Scientist: The target is a response regulatory domain-containing protein from unclassified Acidobacteriota.

Target sequence: MLVVGSAASFSPAFEELGRYGYRFEEVADTQAARTYLLRHPADAVLLCLPTARAEAQGAFAWLRDVKEELPVVVISGEADMQPYLAAMECGAFDYFTSLTPVAEMERVLANAVRWRRQKVA

Starting binder: PTRIEKILLRQLDRASTAKTPADVFNRLKSVHEMFGNNFAENGGSEESLIDIIEYGEALEAVAPVFKERLAELEAREAQ

Every structure and binding effect here is predicted by computation rather than measured in a laboratory.

What does P21->V + V31->I do to the binder?

Colleague: Predicted affinity rises, and this variant becomes the parent sequence. Binder position 31, on helix 2, rests against target Y84 before and after, and the larger isoleucine may fill that space better. Position 21 makes no lasting target contact as either residue, though replacing proline could affect the start of the helix. Either mutation might be responsible.

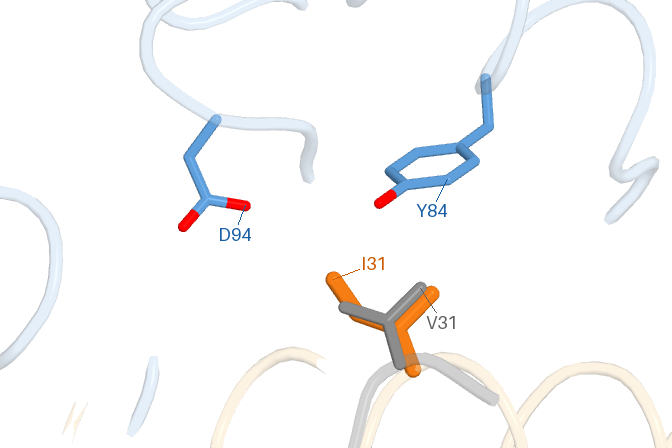
Binder V31->I beside target Y84 and D94, with the old side chain gray, the new one orange and target residues blue. These views use one predicted model apiece and draw its polar contacts as dashes; the text counts only contacts that most of the models share.

Scientist: What about R3->E + R14->K, on helix 1?

Colleague: That ranks worse, so the parent sequence stays. Binder R3 forms a salt bridge with target E89, whereas glutamate has the same charge as that partner and loses contact. Binder R14 hydrogen-bonds to the backbone of target G91 and A92 and lies against F93 and W115. Lysine engages only target F93, perhaps because it lacks arginine's broad, flat head.

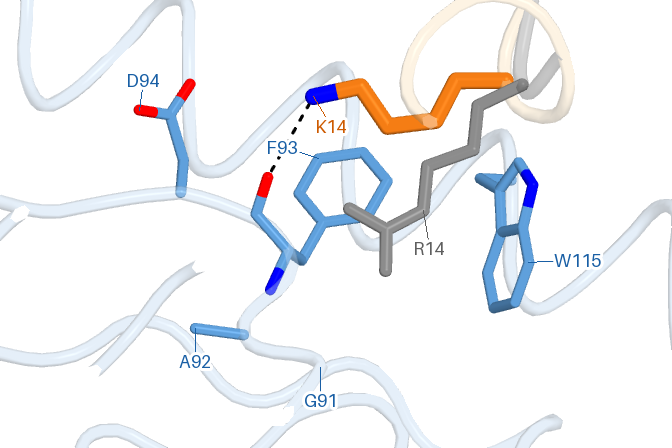
Binder R14->K near target G91, A92, F93 and W115.

Scientist: How does R27->I + F35->L fare?

Colleague: It ranks far worse. In the parent sequence, R27 on helix 2 forms salt bridges with target D94 and E104 and a hydrogen bond to the backbone of target Y95. An isoleucine side chain can do neither. Binder F35 covers target A79, D80, M81 and Y84. The variant cannot be placed reliably on the target, so its own contacts are unknown.

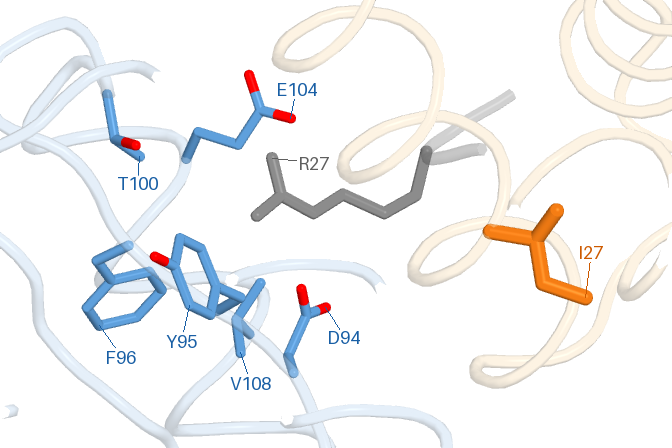
Binder R27->I laid onto the parent sequence's pose, near target D94, Y95 and E104.

Scientist: And M34->R + N37->E, also on helix 2?

Colleague: The pair is predicted to be harmless, but brings no clear gain and is not kept. Binder R34 retains methionine's contact with target L99, reaches P101 and adds a salt bridge to E104. The cost of pulling charged groups out of water may offset that attraction. Binder position 37 has no stable target partner either way.

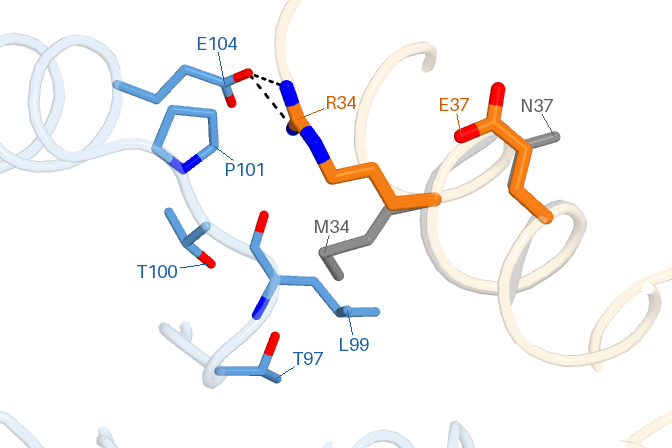
Binder M34->R + N37->E with target L99, P101 and E104.

Scientist: What happens with R27->L + D51->P?

Colleague: Predicted affinity falls sharply. Binder L27 still touches target V108, but arginine's salt bridges and backbone hydrogen bond disappear. On helix 3, binder P51 keeps contact with target M81 and trades L85 for Q82. The lost polar network is a likely cause, although proline may also distort its helix.

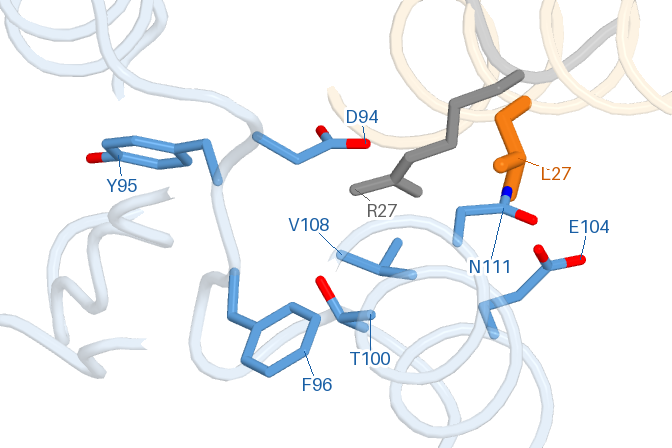
Binder R27->L among target D94, Y95, E104 and V108.

Scientist: How about the aromatic mutations R3->Y + F35->W?

Colleague: The predicted effect is strongly negative. Binder Y3 reaches target L85, but offers target E89 a hydrogen bond in place of a salt bridge. Binder W35 hydrogen-bonds to the backbone of target A79 and keeps M81 and Y84, while losing its packing against A79 and D80. Binder N38 and Y55 also lose hydrogen bonds, so the larger ring may be disturbing its neighbours.

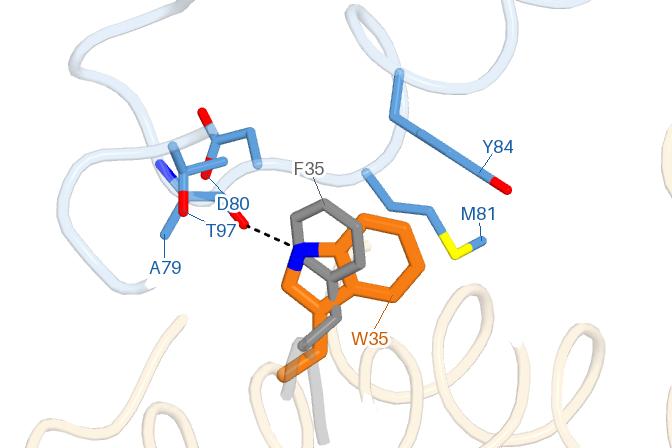
Binder F35->W beside target A79, D80, M81 and Y84.

Scientist: Where does F25->R + R27->Y land?

Colleague: It ranks far worse, with no dependable bound arrangement to inspect. Tyrosine lacks the positive charge that binder R27 presents to target D94 and E104. Binder F25 has no lasting target contact, so any harm from arginine there might come through the binder's own fold.

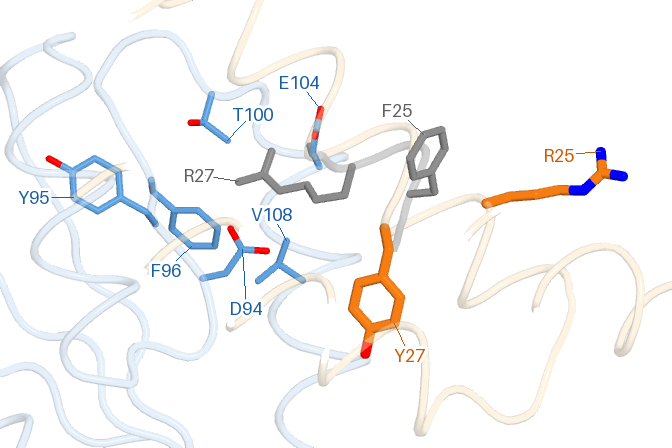
Binder F25->R + R27->Y laid onto the parent sequence's pose, near target D94, Y95 and E104.

Scientist: Back on helix 1, what does R3->K + I7->E + R10->M do?

Colleague: Predicted affinity is much lower. Binder K3 preserves the salt bridge to target E89, which points suspicion at the other mutations. Binder I7 nestles against target L85, M88 and E89, while glutamate only grazes M88 and E89, its charge probably unwelcome beside nonpolar groups and another acid. Methionine also drops the hydrogen bond from binder R10 to the backbone of target M88.

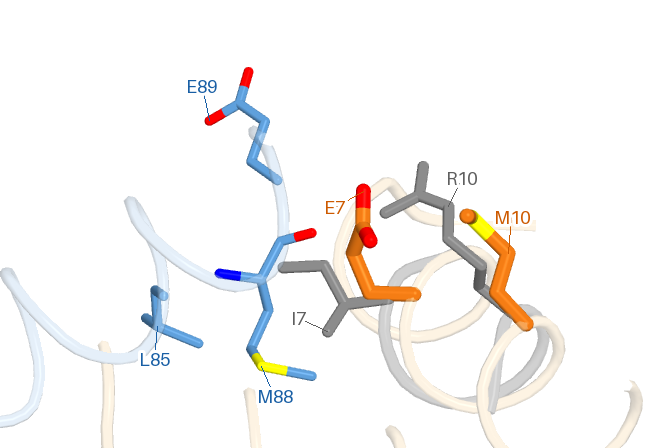
Binder I7->E + R10->M near target L85, M88 and E89.

Scientist: What is the outcome of M34->I + D51->L + A63->S?

Colleague: This set is predicted to be helpful and is carried forward as the parent sequence. Binder L51 touches target M81 and Q82, where aspartate touches M81 and L85. In the starting design that aspartate sits near target D80, so removing its charge may relieve repulsion. Binder I34 keeps the contact with target L99, and position 63 stays off the interface. The mutations arrive together, so none earns sole credit.

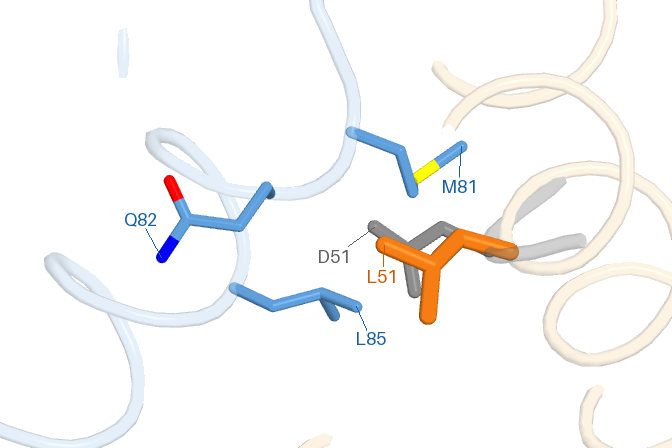
Binder D51->L beside target M81, Q82 and L85.

Scientist: From there, how does L28->M + I52->L + Y55->K compare?

Colleague: Predicted affinity is lower. On helix 3, binder Y55 leans on target M81 and Y84. Lysine keeps the first contact and hydrogen-bonds to target Y84, which may be a poor exchange for ring packing. Binder L52 still meets target M81, and M28 loses leucine's faint touch on target Y84. Farther away, binder R14 switches backbone partners, so the cause may not be purely local.

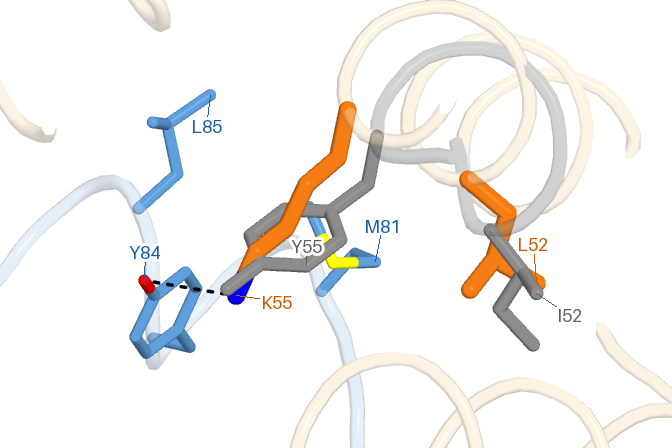
Binder I52->L + Y55->K with target M81, Y84 and L85.

Scientist: Suppose the binder swaps residues, with I7->Q + Q11->I?

Colleague: That ranks far worse, and its placement on the target is too uncertain to read. In the parent sequence, both positions touch target M88, and I7 also meets target L85 and E89. The swap preserves composition, which suggests that the location of the nonpolar side chain matters.

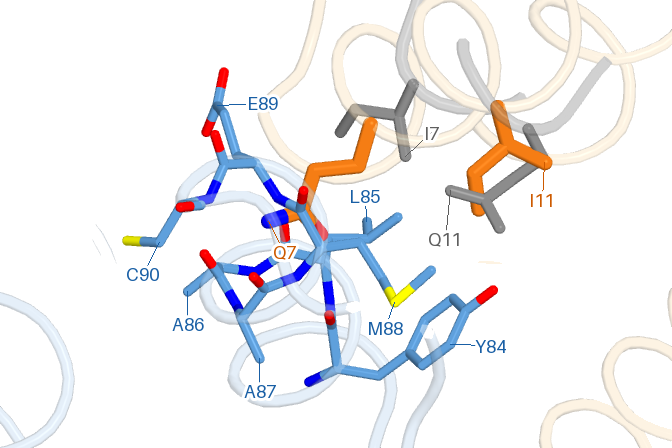
Binder I7->Q + Q11->I laid onto the parent sequence's pose, near target L85, M88 and E89.

Scientist: What comes of D23->P + F35->L + S48->Y?

Colleague: The combination is predicted to be very harmful. Binder P23 loses aspartate's hydrogen bond to target N111 and may strain helix 2. Binder L35 no longer reaches target Y84 and Y95. Binder Y48 gives up serine's hydrogen bond to target D80 for one to the A79 backbone, and lies along target A79, D80 and M81. Those additions apparently fail to compensate.

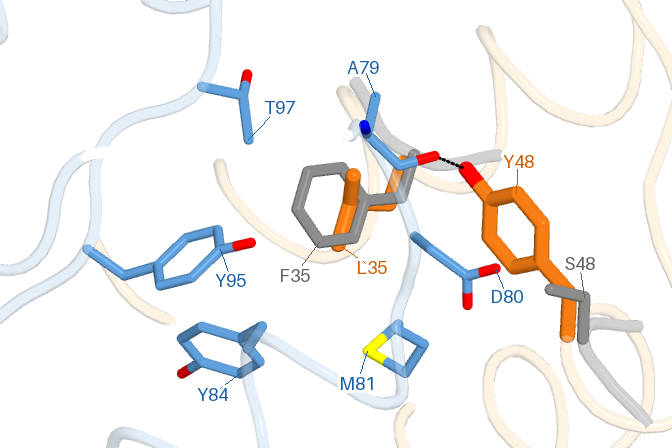
Binder F35->L + S48->Y near target A79, D80, M81, Y84 and Y95.

Scientist: And S48->T + I52->L + A61->L, all on helix 3?

Colleague: Predicted affinity is about unchanged, and the parent sequence is retained. Binder T48 keeps a hydroxyl for the hydrogen bond to target D80, L52 still meets target M81, and position 61 remains off the interface. Since I52->L is tolerated here, it is a less likely cause of the earlier decline with Y55->K.

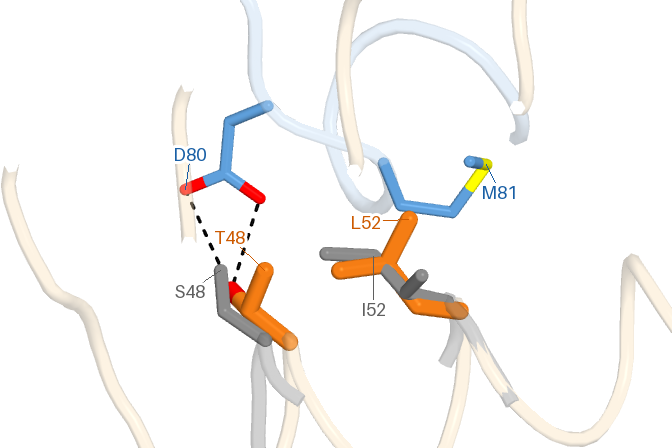
Binder S48->T + I52->L beside target D80 and M81.

Scientist: What does Q11->R + T20->D + E46->D give?

Colleague: A large fall in predicted affinity. Binder R11 keeps contact with target M88 and gains a salt bridge to D94. However, binder R14 moves its backbone hydrogen bonding from target G91 and A92 to F93, and binder S16 loses its bond to target Q118. The added arginine may crowd an existing network. Binder D20 also loses threonine's light contact with target N111 and R114, while position 46 has no stable partner either way.

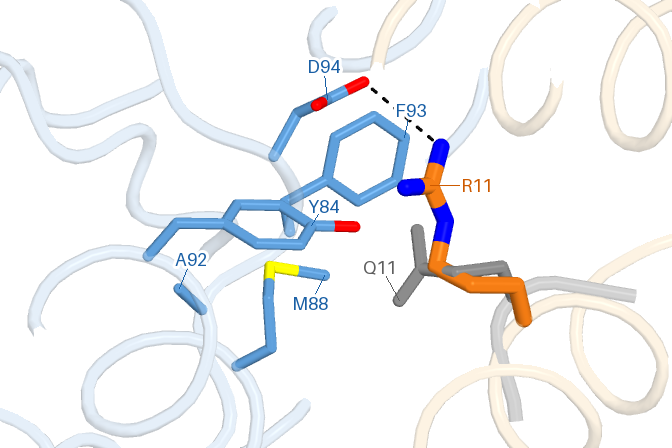
Binder Q11->R near target M88, A92, F93 and D94.

Scientist: What if V21->P + I31->V + S63->A restores those starting residues?

Colleague: The predicted effect is strongly negative. The binder shifts on the target, V31 only brushes target Y84, and binder I4 and S16 lose their contacts with target L85 and Q118, respectively. Binder positions 21 and 63 lack stable target contacts in both versions, so direct interactions cannot explain any part they play.

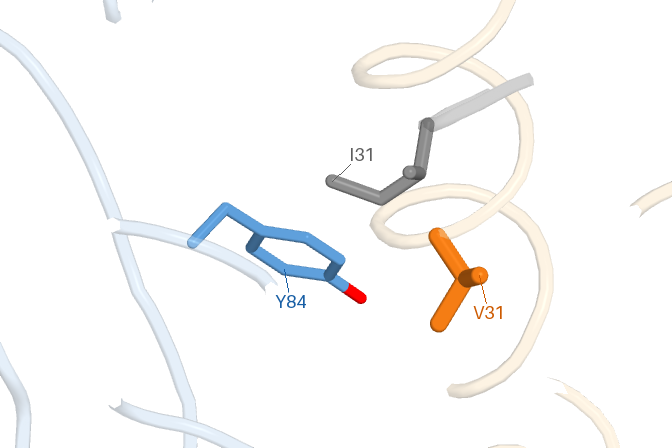
Binder I31->V beside target Y84, with the old binder laid onto the new pose.

Scientist: How does F35->L + L51->Y rank?

Colleague: It ranks worse. Binder L35 again falls short of target Y84 and Y95, while Y51 keeps target M81 and Q82 and adds L85. Every variant replacing binder F35 ranks lower, which suggests that phenylalanine fits this patch well, although it is never mutated alone.

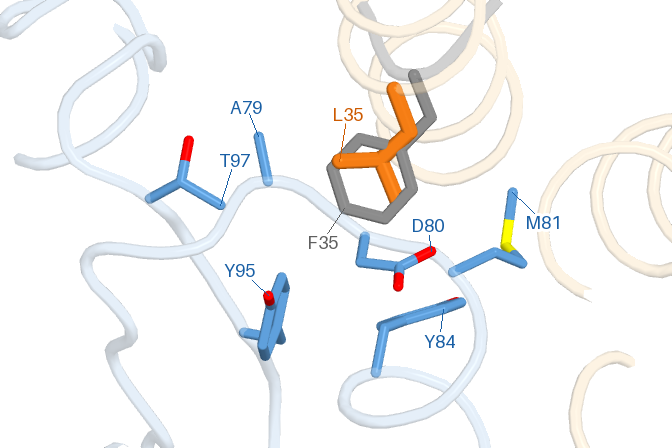
Binder F35->L with target A79, D80, M81, Y84 and Y95.

Scientist: And I31->V + L51->S?

Colleague: The predicted effect is roughly neutral, so the parent sequence stands. Binder V31 stays against target Y84, and S51 keeps target M81 while losing Q82. Serine's adequacy suggests that shedding the charge at binder position 51 matters more than gaining leucine's bulk. Valine's adequacy hints that the earlier reversion suffers through positions 21 or 63, or through the combination.

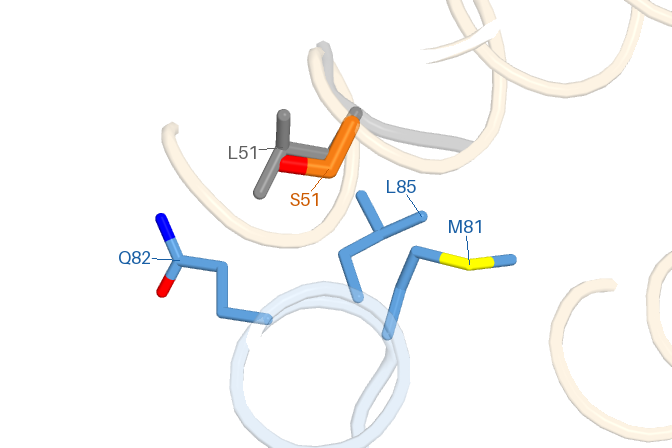
Binder L51->S near target M81, Q82 and L85.

Scientist: Which design ranks best overall?

Colleague: The one carrying P21->V + V31->I + M34->I + D51->L + A63->S. It ranks far better than the start, and its interface is predicted with confidence.

Final binder: PTRIEKILLRQLDRASTAKTVADVFNRLKSIHEIFGNNFAENGGSEESLILIIEYGEALEAVSPVFKERLAELEAREAQ

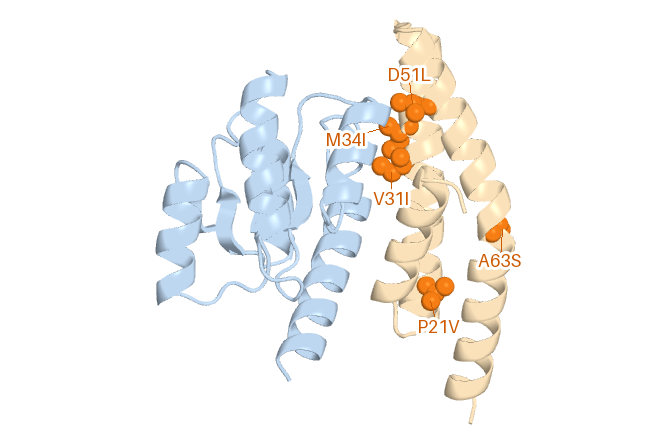
The final complex, with the target pale blue, the binder pale orange and side chains that differ from the start as orange spheres.

Scientist: So what does this target want from a binder?

Colleague: The mutations come in groups, so individual roles are inferred. On binder helix 2, the predictions favor arginine at 27, pairing with target D94 and E104, and phenylalanine at 35, spanning target A79 to M81 and reaching Y84 and Y95. A branched nonpolar residue at binder position 31 suits target Y84, while position 34 accepts varied side chains against target L99.

On helix 1, they favor a positive charge at 3 facing target E89, isoleucine at 7 against target L85 and M88, glutamine kept at 11, and arginine at 14 bonding to the target backbone. On helix 3, they favor a small hydroxyl-bearing residue at 48 for target D80, uncharged leucine or serine at 51, and an aliphatic residue at 52 and tyrosine at 55 around target M81. Binder V21 and S63 are worth retaining, though contacts do not show why.

The predictions disfavor variants that remove the charge at binder position 27, resize F35, make position 7 polar or put proline into the helices. They also give little reason to chase a new salt bridge at the expense of existing hydrogen bonds.